# Nanobody substitutions against a Bacteroidales four helix bundle protein

Target, a four helix bundle protein from Bacteroidales: MNNAIDLAFLTVKVATLKDEKAKMIVEGASLAYNIAQVTRFRSMIVELSQICNYIVYKARITGECTQGEYDLALECQRQIEECNKQIAKHETMTMVDGISLLIDMLGNLNKK

Starting nanobody, numbered sequentially along the chain: EVQLVESGGGLVQAGGSLRLSCVASGIDVEESLMAWYRQPPGNERDWVATIFRSVTVYADSVKGRFTVSRDNAKNTLYLQMNSLEPEDTATYYCWDWFNEIWGQGTLVTVSS

All structures and binding effects here are computed; none is measured.

## Candidate 1: R53->N

Binder R53, in CDR2, rests against target E47. Does R53->N strengthen the binder's hold?

Prediction: No, binding weakens. N53 still touches E47, and binder W47 gains contact with target E75. The shorter, polar side chain may cover E47 less well.

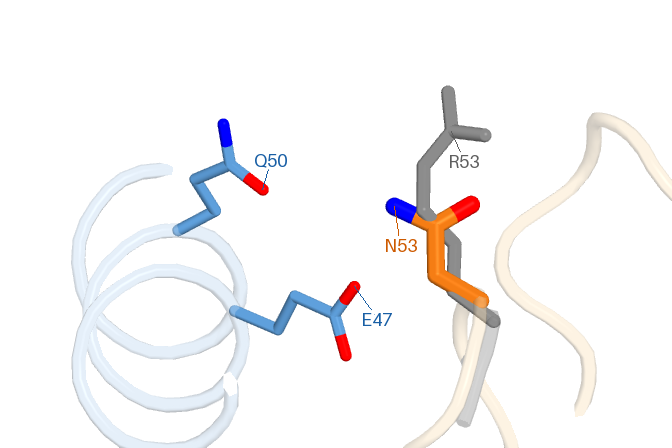
R53->N near target E47 and Q50, with the old side chain gray, the new one orange and target residues blue. Each close-up shows one of several predicted models, with close polar atoms joined by dashes; the discussion ignores those that don't recur across predictions.

## Candidate 2: L33->Q + R53->Q

Binder L33, in CDR1, contacts target I51 and Y54, while binder R53 meets target E47. Is the binder improved by glutamine at both positions?

Prediction: It appears not; binding worsens sharply. No reliable bound structure emerges. A polar amide may suit I51 and Y54 poorly, though either substitution could be responsible.

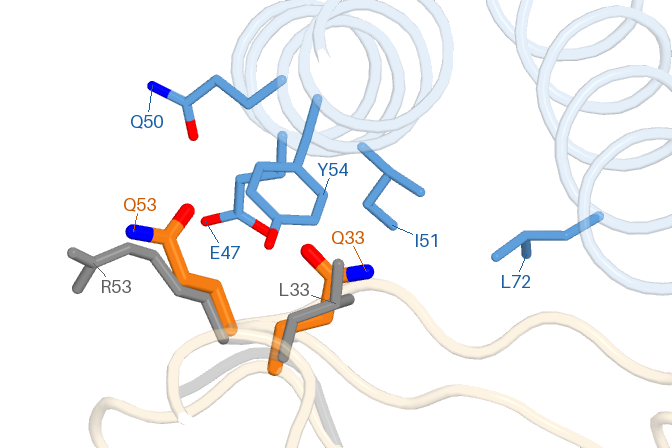
L33->Q + R53->Q laid onto the earlier pose, near target E47, I51 and Y54.

## Candidate 3: S54->T

Binder S54, in CDR2, hydrogen-bonds to target E47 through both backbone and side chain. Does S54->T retain, exceed or fall short of the binding of the best design so far?

Prediction: It falls far short, with no dependable placement. Threonine keeps the hydroxyl, so its extra methyl may disturb the hydrogen-bond geometry.

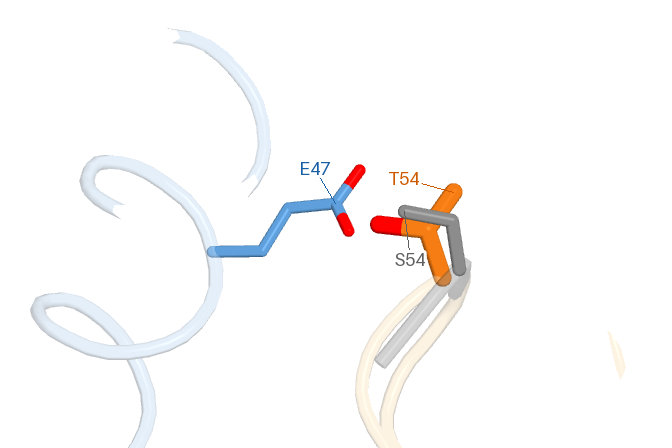
S54->T laid onto the earlier pose, beside target E47.

## Candidate 4: S54->D + F98->W

Binder S54 bonds to target E47, and binder F98, in CDR3, lies against target Y54. True or false: this pair would cost some binding?

Prediction: True, much is lost, and the docking becomes uncertain. Aspartate probably repels E47, but the bulkier tryptophan could also contribute.

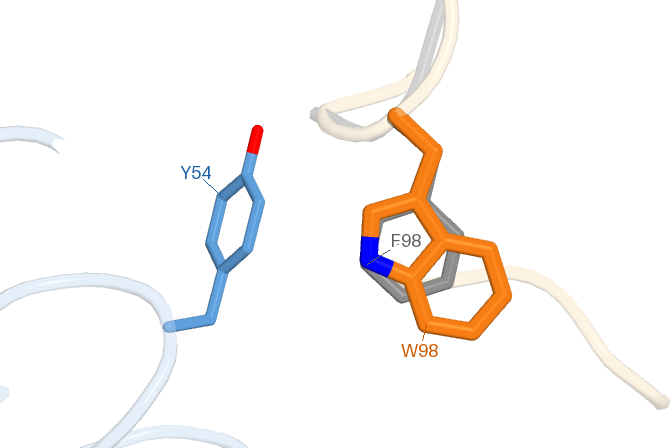
F98->W beside target Y54.

## Candidate 5: R53->K + S54->Q

Binder R53 touches target E47, and binder S54 hydrogen-bonds to it. Lysine and glutamine here: good idea or bad idea?

Prediction: Bad idea; binding drops steeply, leaving no trustworthy arrangement. Lysine preserves the charge, but glutamine may be too long to reproduce serine's bonds. Their effects cannot be separated.

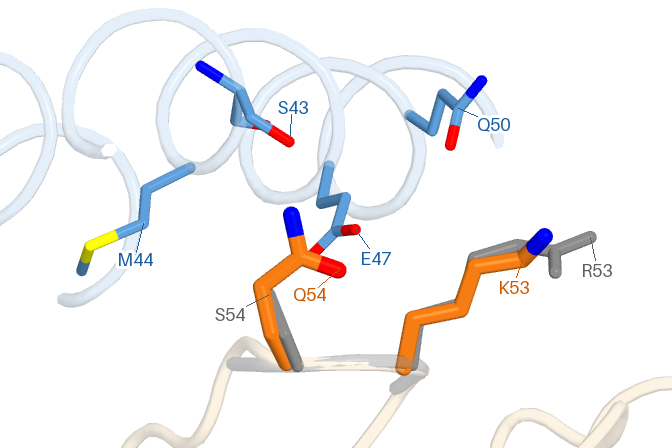
R53->K + S54->Q laid onto the earlier pose, near target M44, E47 and Q50.

## Candidate 6: E31->K

Binder E31, in CDR1, has no consistent target contact. Quick check on E31->K: gain, loss or wash?

Prediction: A large loss, with no settled binding position. The contacts do not explain why this charge reversal matters.

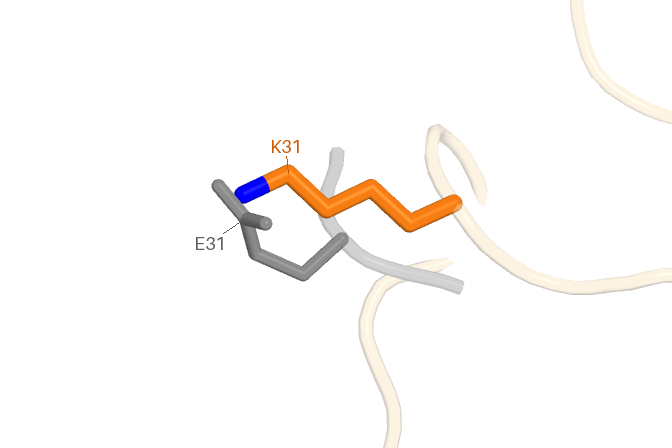
E31->K, with no target residue close enough to draw.

## Candidate 7: F52->Y + V57->L

In the binder's CDR2, F52 touches target Q50 and I51, while V57 meets target L72, E75 and C76. Does this pair strengthen the hold?

Prediction: Yes, binding strengthens, and both substitutions carry forward. Y52 keeps the ring contacts, reaches target E47 and hydrogen-bonds to Q50. L57 additionally reaches target L48 and Q79. Target E75 gains packing from binder W47 and loses it from binder K63. The added hydroxyl and fuller hydrophobic packing are plausible causes, though neither is isolated.

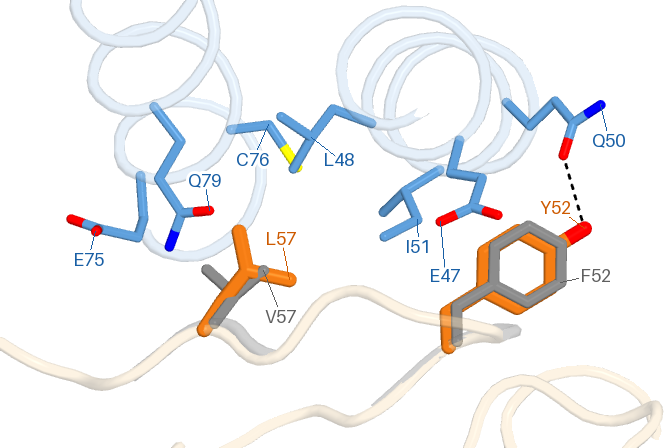
F52->Y + V57->L near target E47, L48, Q50, I51, E75 and Q79.

## Candidate 8: R53->L + Y58->I

In the binder's CDR2, R53 contacts target E47, and Y58 only grazes target E75. Is the binder improved by these aliphatic replacements?

Prediction: It appears not; binding is about unchanged, and neither is kept. Both contacts persist, and binder W97 now touches target K58. Leucine may stand in for arginine's nonpolar stalk, suggesting that position 53 can do without a charge.

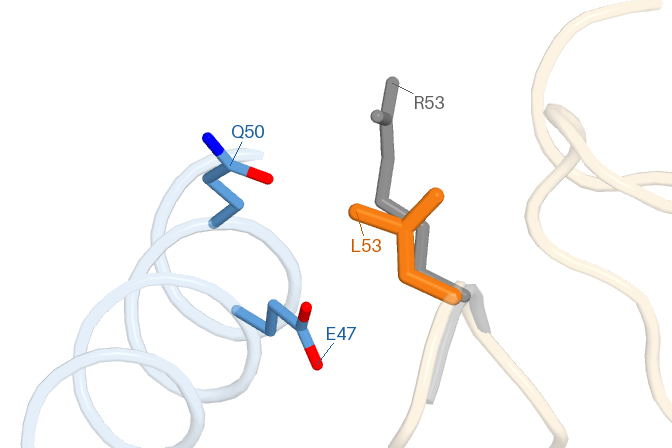
R53->L near target E47 and Q50.

## Candidate 9: L33->F + L57->H

Binder L33 touches target I51 and Y54; binder L57 sits among target L48, L72, E75, C76 and Q79. Does this variant retain, exceed or fall short of the binding of the best design so far?

Prediction: It falls far short and cannot be placed reliably. Phenylalanine may crowd its site, or histidine may be too polar beside the target's leucines.

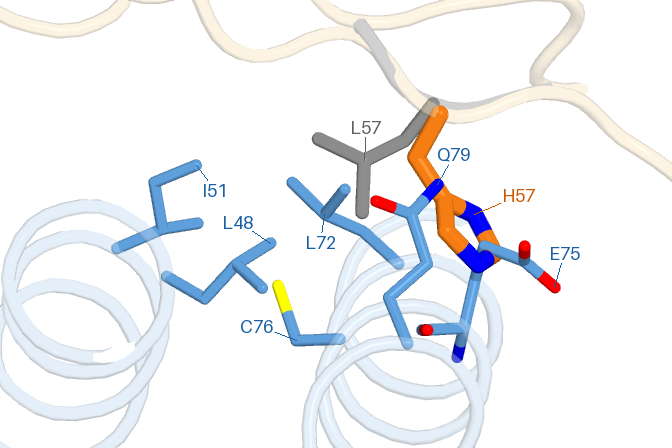
L57->H laid onto the earlier pose, near target L48, L72 and C76.

## Candidate 10: Y52->F + V55->A

Binder Y52 hydrogen-bonds to target Q50, and binder V55, also in CDR2, covers target M44, E47 and L48. True or false: this pair would preserve binding?

Prediction: False; the loss is large, and no convincing complex forms. Removing the hydroxyl and shrinking the hydrophobic cover could each play a part.

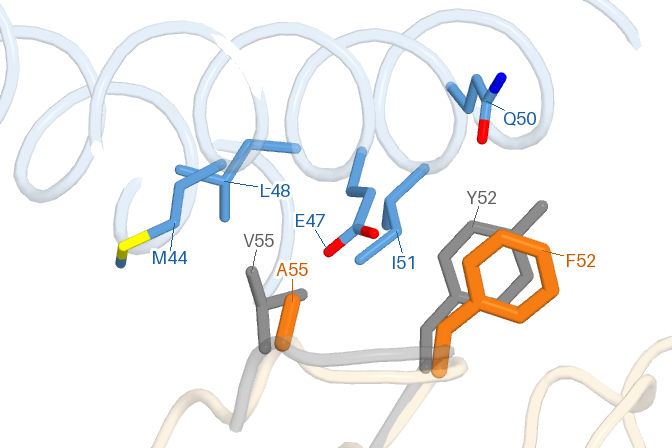
Y52->F + V55->A laid onto the earlier pose, near target M44, L48 and Q50.

## Candidate 11: T50->V + V55->P

In the binder's CDR2, T50 touches target L72, and V55 meets target M44, E47 and L48. Valine and proline here: good idea or bad idea?

Prediction: Bad idea; binding drops. Both positions keep their partners. Binder W47 gains a hydrogen bond to the backbone of target G68 but leaves target D71 and E75, and binder D60 loses a salt bridge to target R78. Proline may constrain the loop and shift the binder, although T50->V could share responsibility.

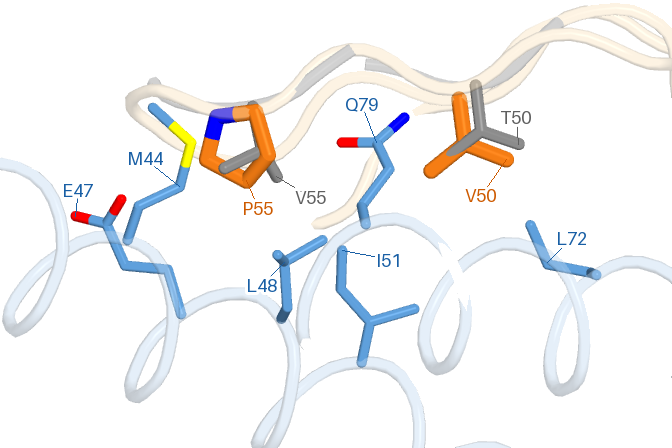
T50->V + V55->P near target M44, E47, L48 and L72.

## Candidate 12: E100->R

Binder E100, in CDR3, forms a salt bridge with target K58. Quick check on E100->R: gain, loss or wash?

Prediction: A large loss, without a dependable bound structure. Arginine probably turns attraction to K58 into repulsion.

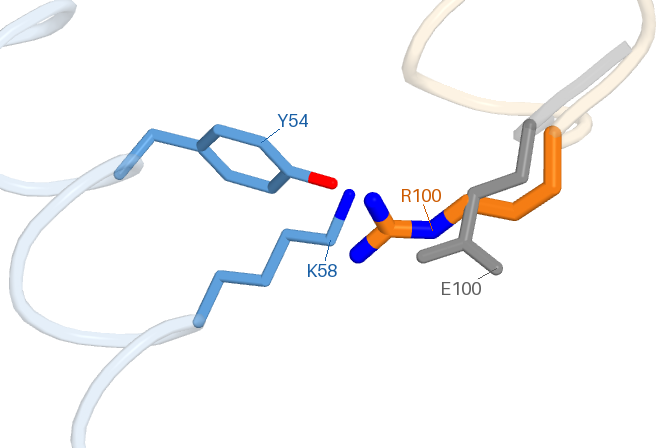
E100->R laid onto the earlier pose, near target Y54 and K58.

## Candidate 13: L57->V + W97->F

Binder L57 contacts target L48, L72, E75, C76 and Q79. Binder W97, in CDR3, touches target Y54, E69 and L72, with a backbone hydrogen bond to Y54. Do these smaller residues strengthen the hold?

Prediction: No, binding stays roughly where it was, and neither is kept. V57 loses L48 and Q79, F97 loses E69, and binder K63 regains packing against E75. The full bulk of tryptophan seems unnecessary.

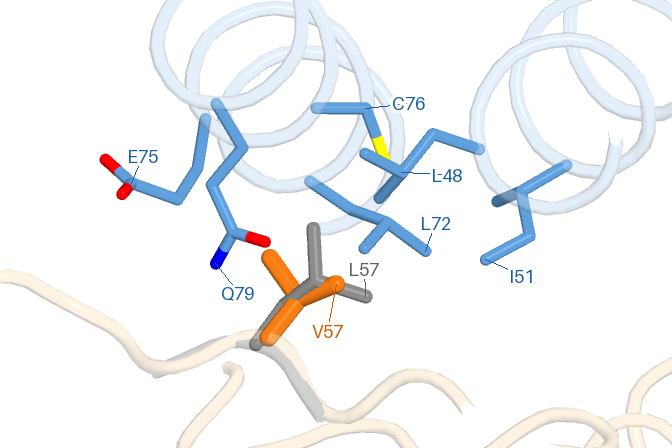
L57->V near target L48, L72, C76 and Q79.

## Candidate 14: T56->S + L57->S

Binder T56, in CDR2, makes a backbone hydrogen bond to target Q79, while binder L57 spans target L48 and L72. Is the binder improved by two serines?

Prediction: It appears not; binding worsens greatly and its geometry is uncertain. Serine could still make the backbone bond, so lost hydrophobic bulk is a plausible but unisolated cause.

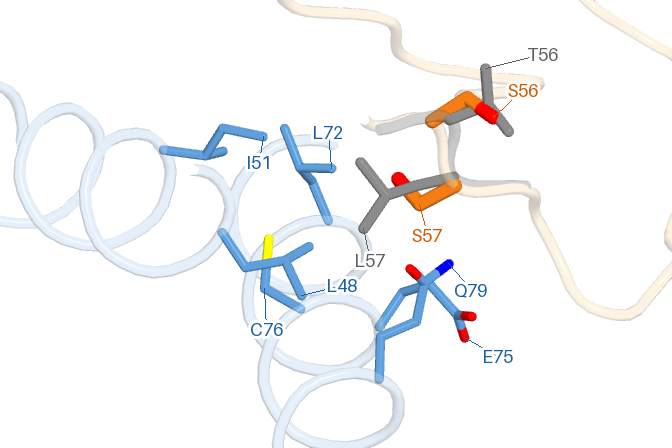
T56->S + L57->S laid onto the earlier pose, near target L48, L72 and Q79.

## Candidate 15: L33->R

Binder L33 lies against target I51 and Y54. Does L33->R retain, exceed or fall short of the binding of the best design so far?

Prediction: It falls far short, with no reliable docking. A long, charged side chain probably fits this nonpolar patch poorly. The earlier glutamine and phenylalanine pairs are also consistent with a preference for leucine.

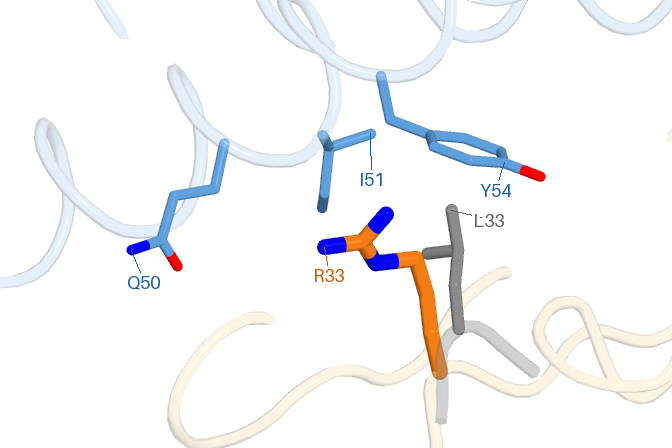
L33->R near target Q50, I51 and Y54.

## Candidate 16: L57->I + F98->M

Binder L57 nestles by target L48, L72 and C76, and binder F98 meets target Y54. True or false: these hydrophobic swaps would cost some binding?

Prediction: True, a great deal, and no clear bound arrangement remains. Isoleucine branches nearer the backbone and methionine lacks a ring, so either may have an unsuitable shape.

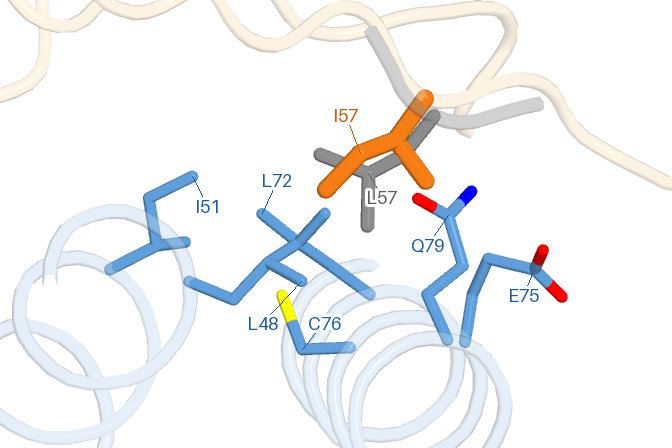
L57->I near target L48, L72, C76 and Q79.

## Candidate 17: S54->K + F98->W

Binder S54 hydrogen-bonds to target E47, and binder F98 touches target Y54. Lysine and tryptophan here: good idea or bad idea?

Prediction: Bad idea; binding drops sharply, and the placement is unreliable. Although lysine complements E47's charge, the site may need serine's small size. Tryptophan's own effect remains unknown.

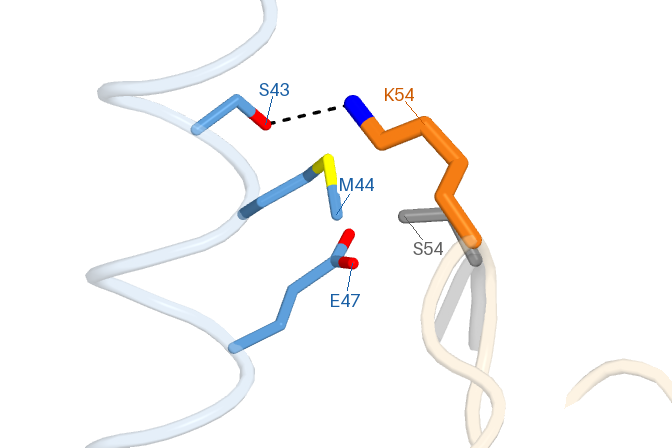
S54->K near target S43, M44 and E47.

## Candidate 18: W97->E

Binder W97 touches target Y54, E69 and L72, with a backbone hydrogen bond to Y54. Quick check on W97->E: gain, loss or wash?

Prediction: A gain, and the substitution carries forward. E97 forms a salt bridge with target K58 and still touches Y54 and E69, while binder Y37 gains contact with target G68. The new charge pairing plausibly outweighs the lost hydrogen bond, the lost L72 contact and the nearby negative charge of E69.

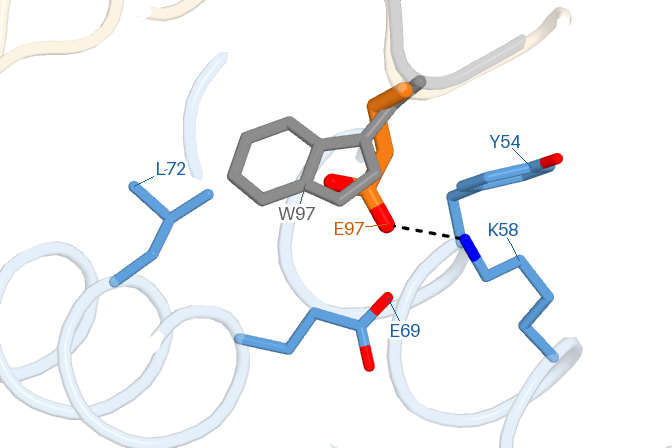
W97->E near target Y54, K58, E69 and L72.

## Candidate 19: Y52->F + F98->E

Binder Y52 hydrogen-bonds to target Q50, and binder F98 rests on target Y54. Does this pair strengthen the hold?

Prediction: No, binding weakens, and neither is kept. F52 retains its packing but loses the hydrogen bond, while E98 still touches Y54. The missing hydroxyl, the missing ring at 98, or both may account for the loss.

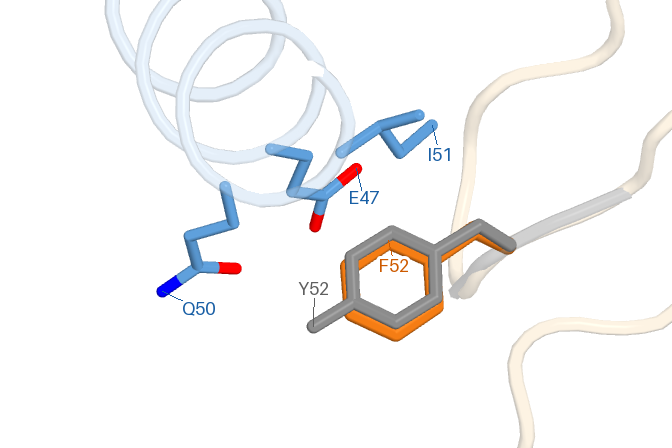
Y52->F near target E47, Q50 and I51.

## The design with F52->Y + V57->L + W97->E

The overall best design is predicted to bind far better than the start, with moderate confidence in its modelled interface.

Final sequence: EVQLVESGGGLVQAGGSLRLSCVASGIDVEESLMAWYRQPPGNERDWVATIYRSVTLYADSVKGRFTVSRDNAKNTLYLQMNSLEPEDTATYYCWDEFNEIWGQGTLVTVSS

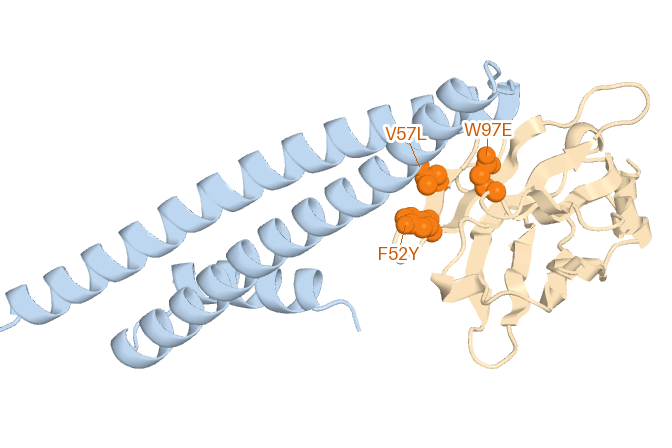
The whole final complex, with the target pale blue, the binder pale orange and side chains that differ from the start as orange spheres.

## What this target wants from a binder

The predictions favor closely fitted nonpolar side chains against the target's helices: binder L33 on target I51, binder V55 on target M44 and L48, and binder L57 between target L48 and L72, where valine also seems tolerable. Binder W47 supplies framework contact around target L72, and binder F98 keeps a ring against target Y54.

Among polar contacts, they favor the binder's small S54 bonded to target E47, its Y52 bonded to target Q50, and its acidic E97 and E100 paired with target K58. The backbone of binder T56 also bonds to target Q79.

They disfavor replacing binder S54, putting arginine at 33 or asparagine at 53, and reversing the charge at 31 or 100. Alanine or proline at 55, polar residues or isoleucine at 57, and replacements for F98 also look risky, though that evidence comes only from paired substitutions.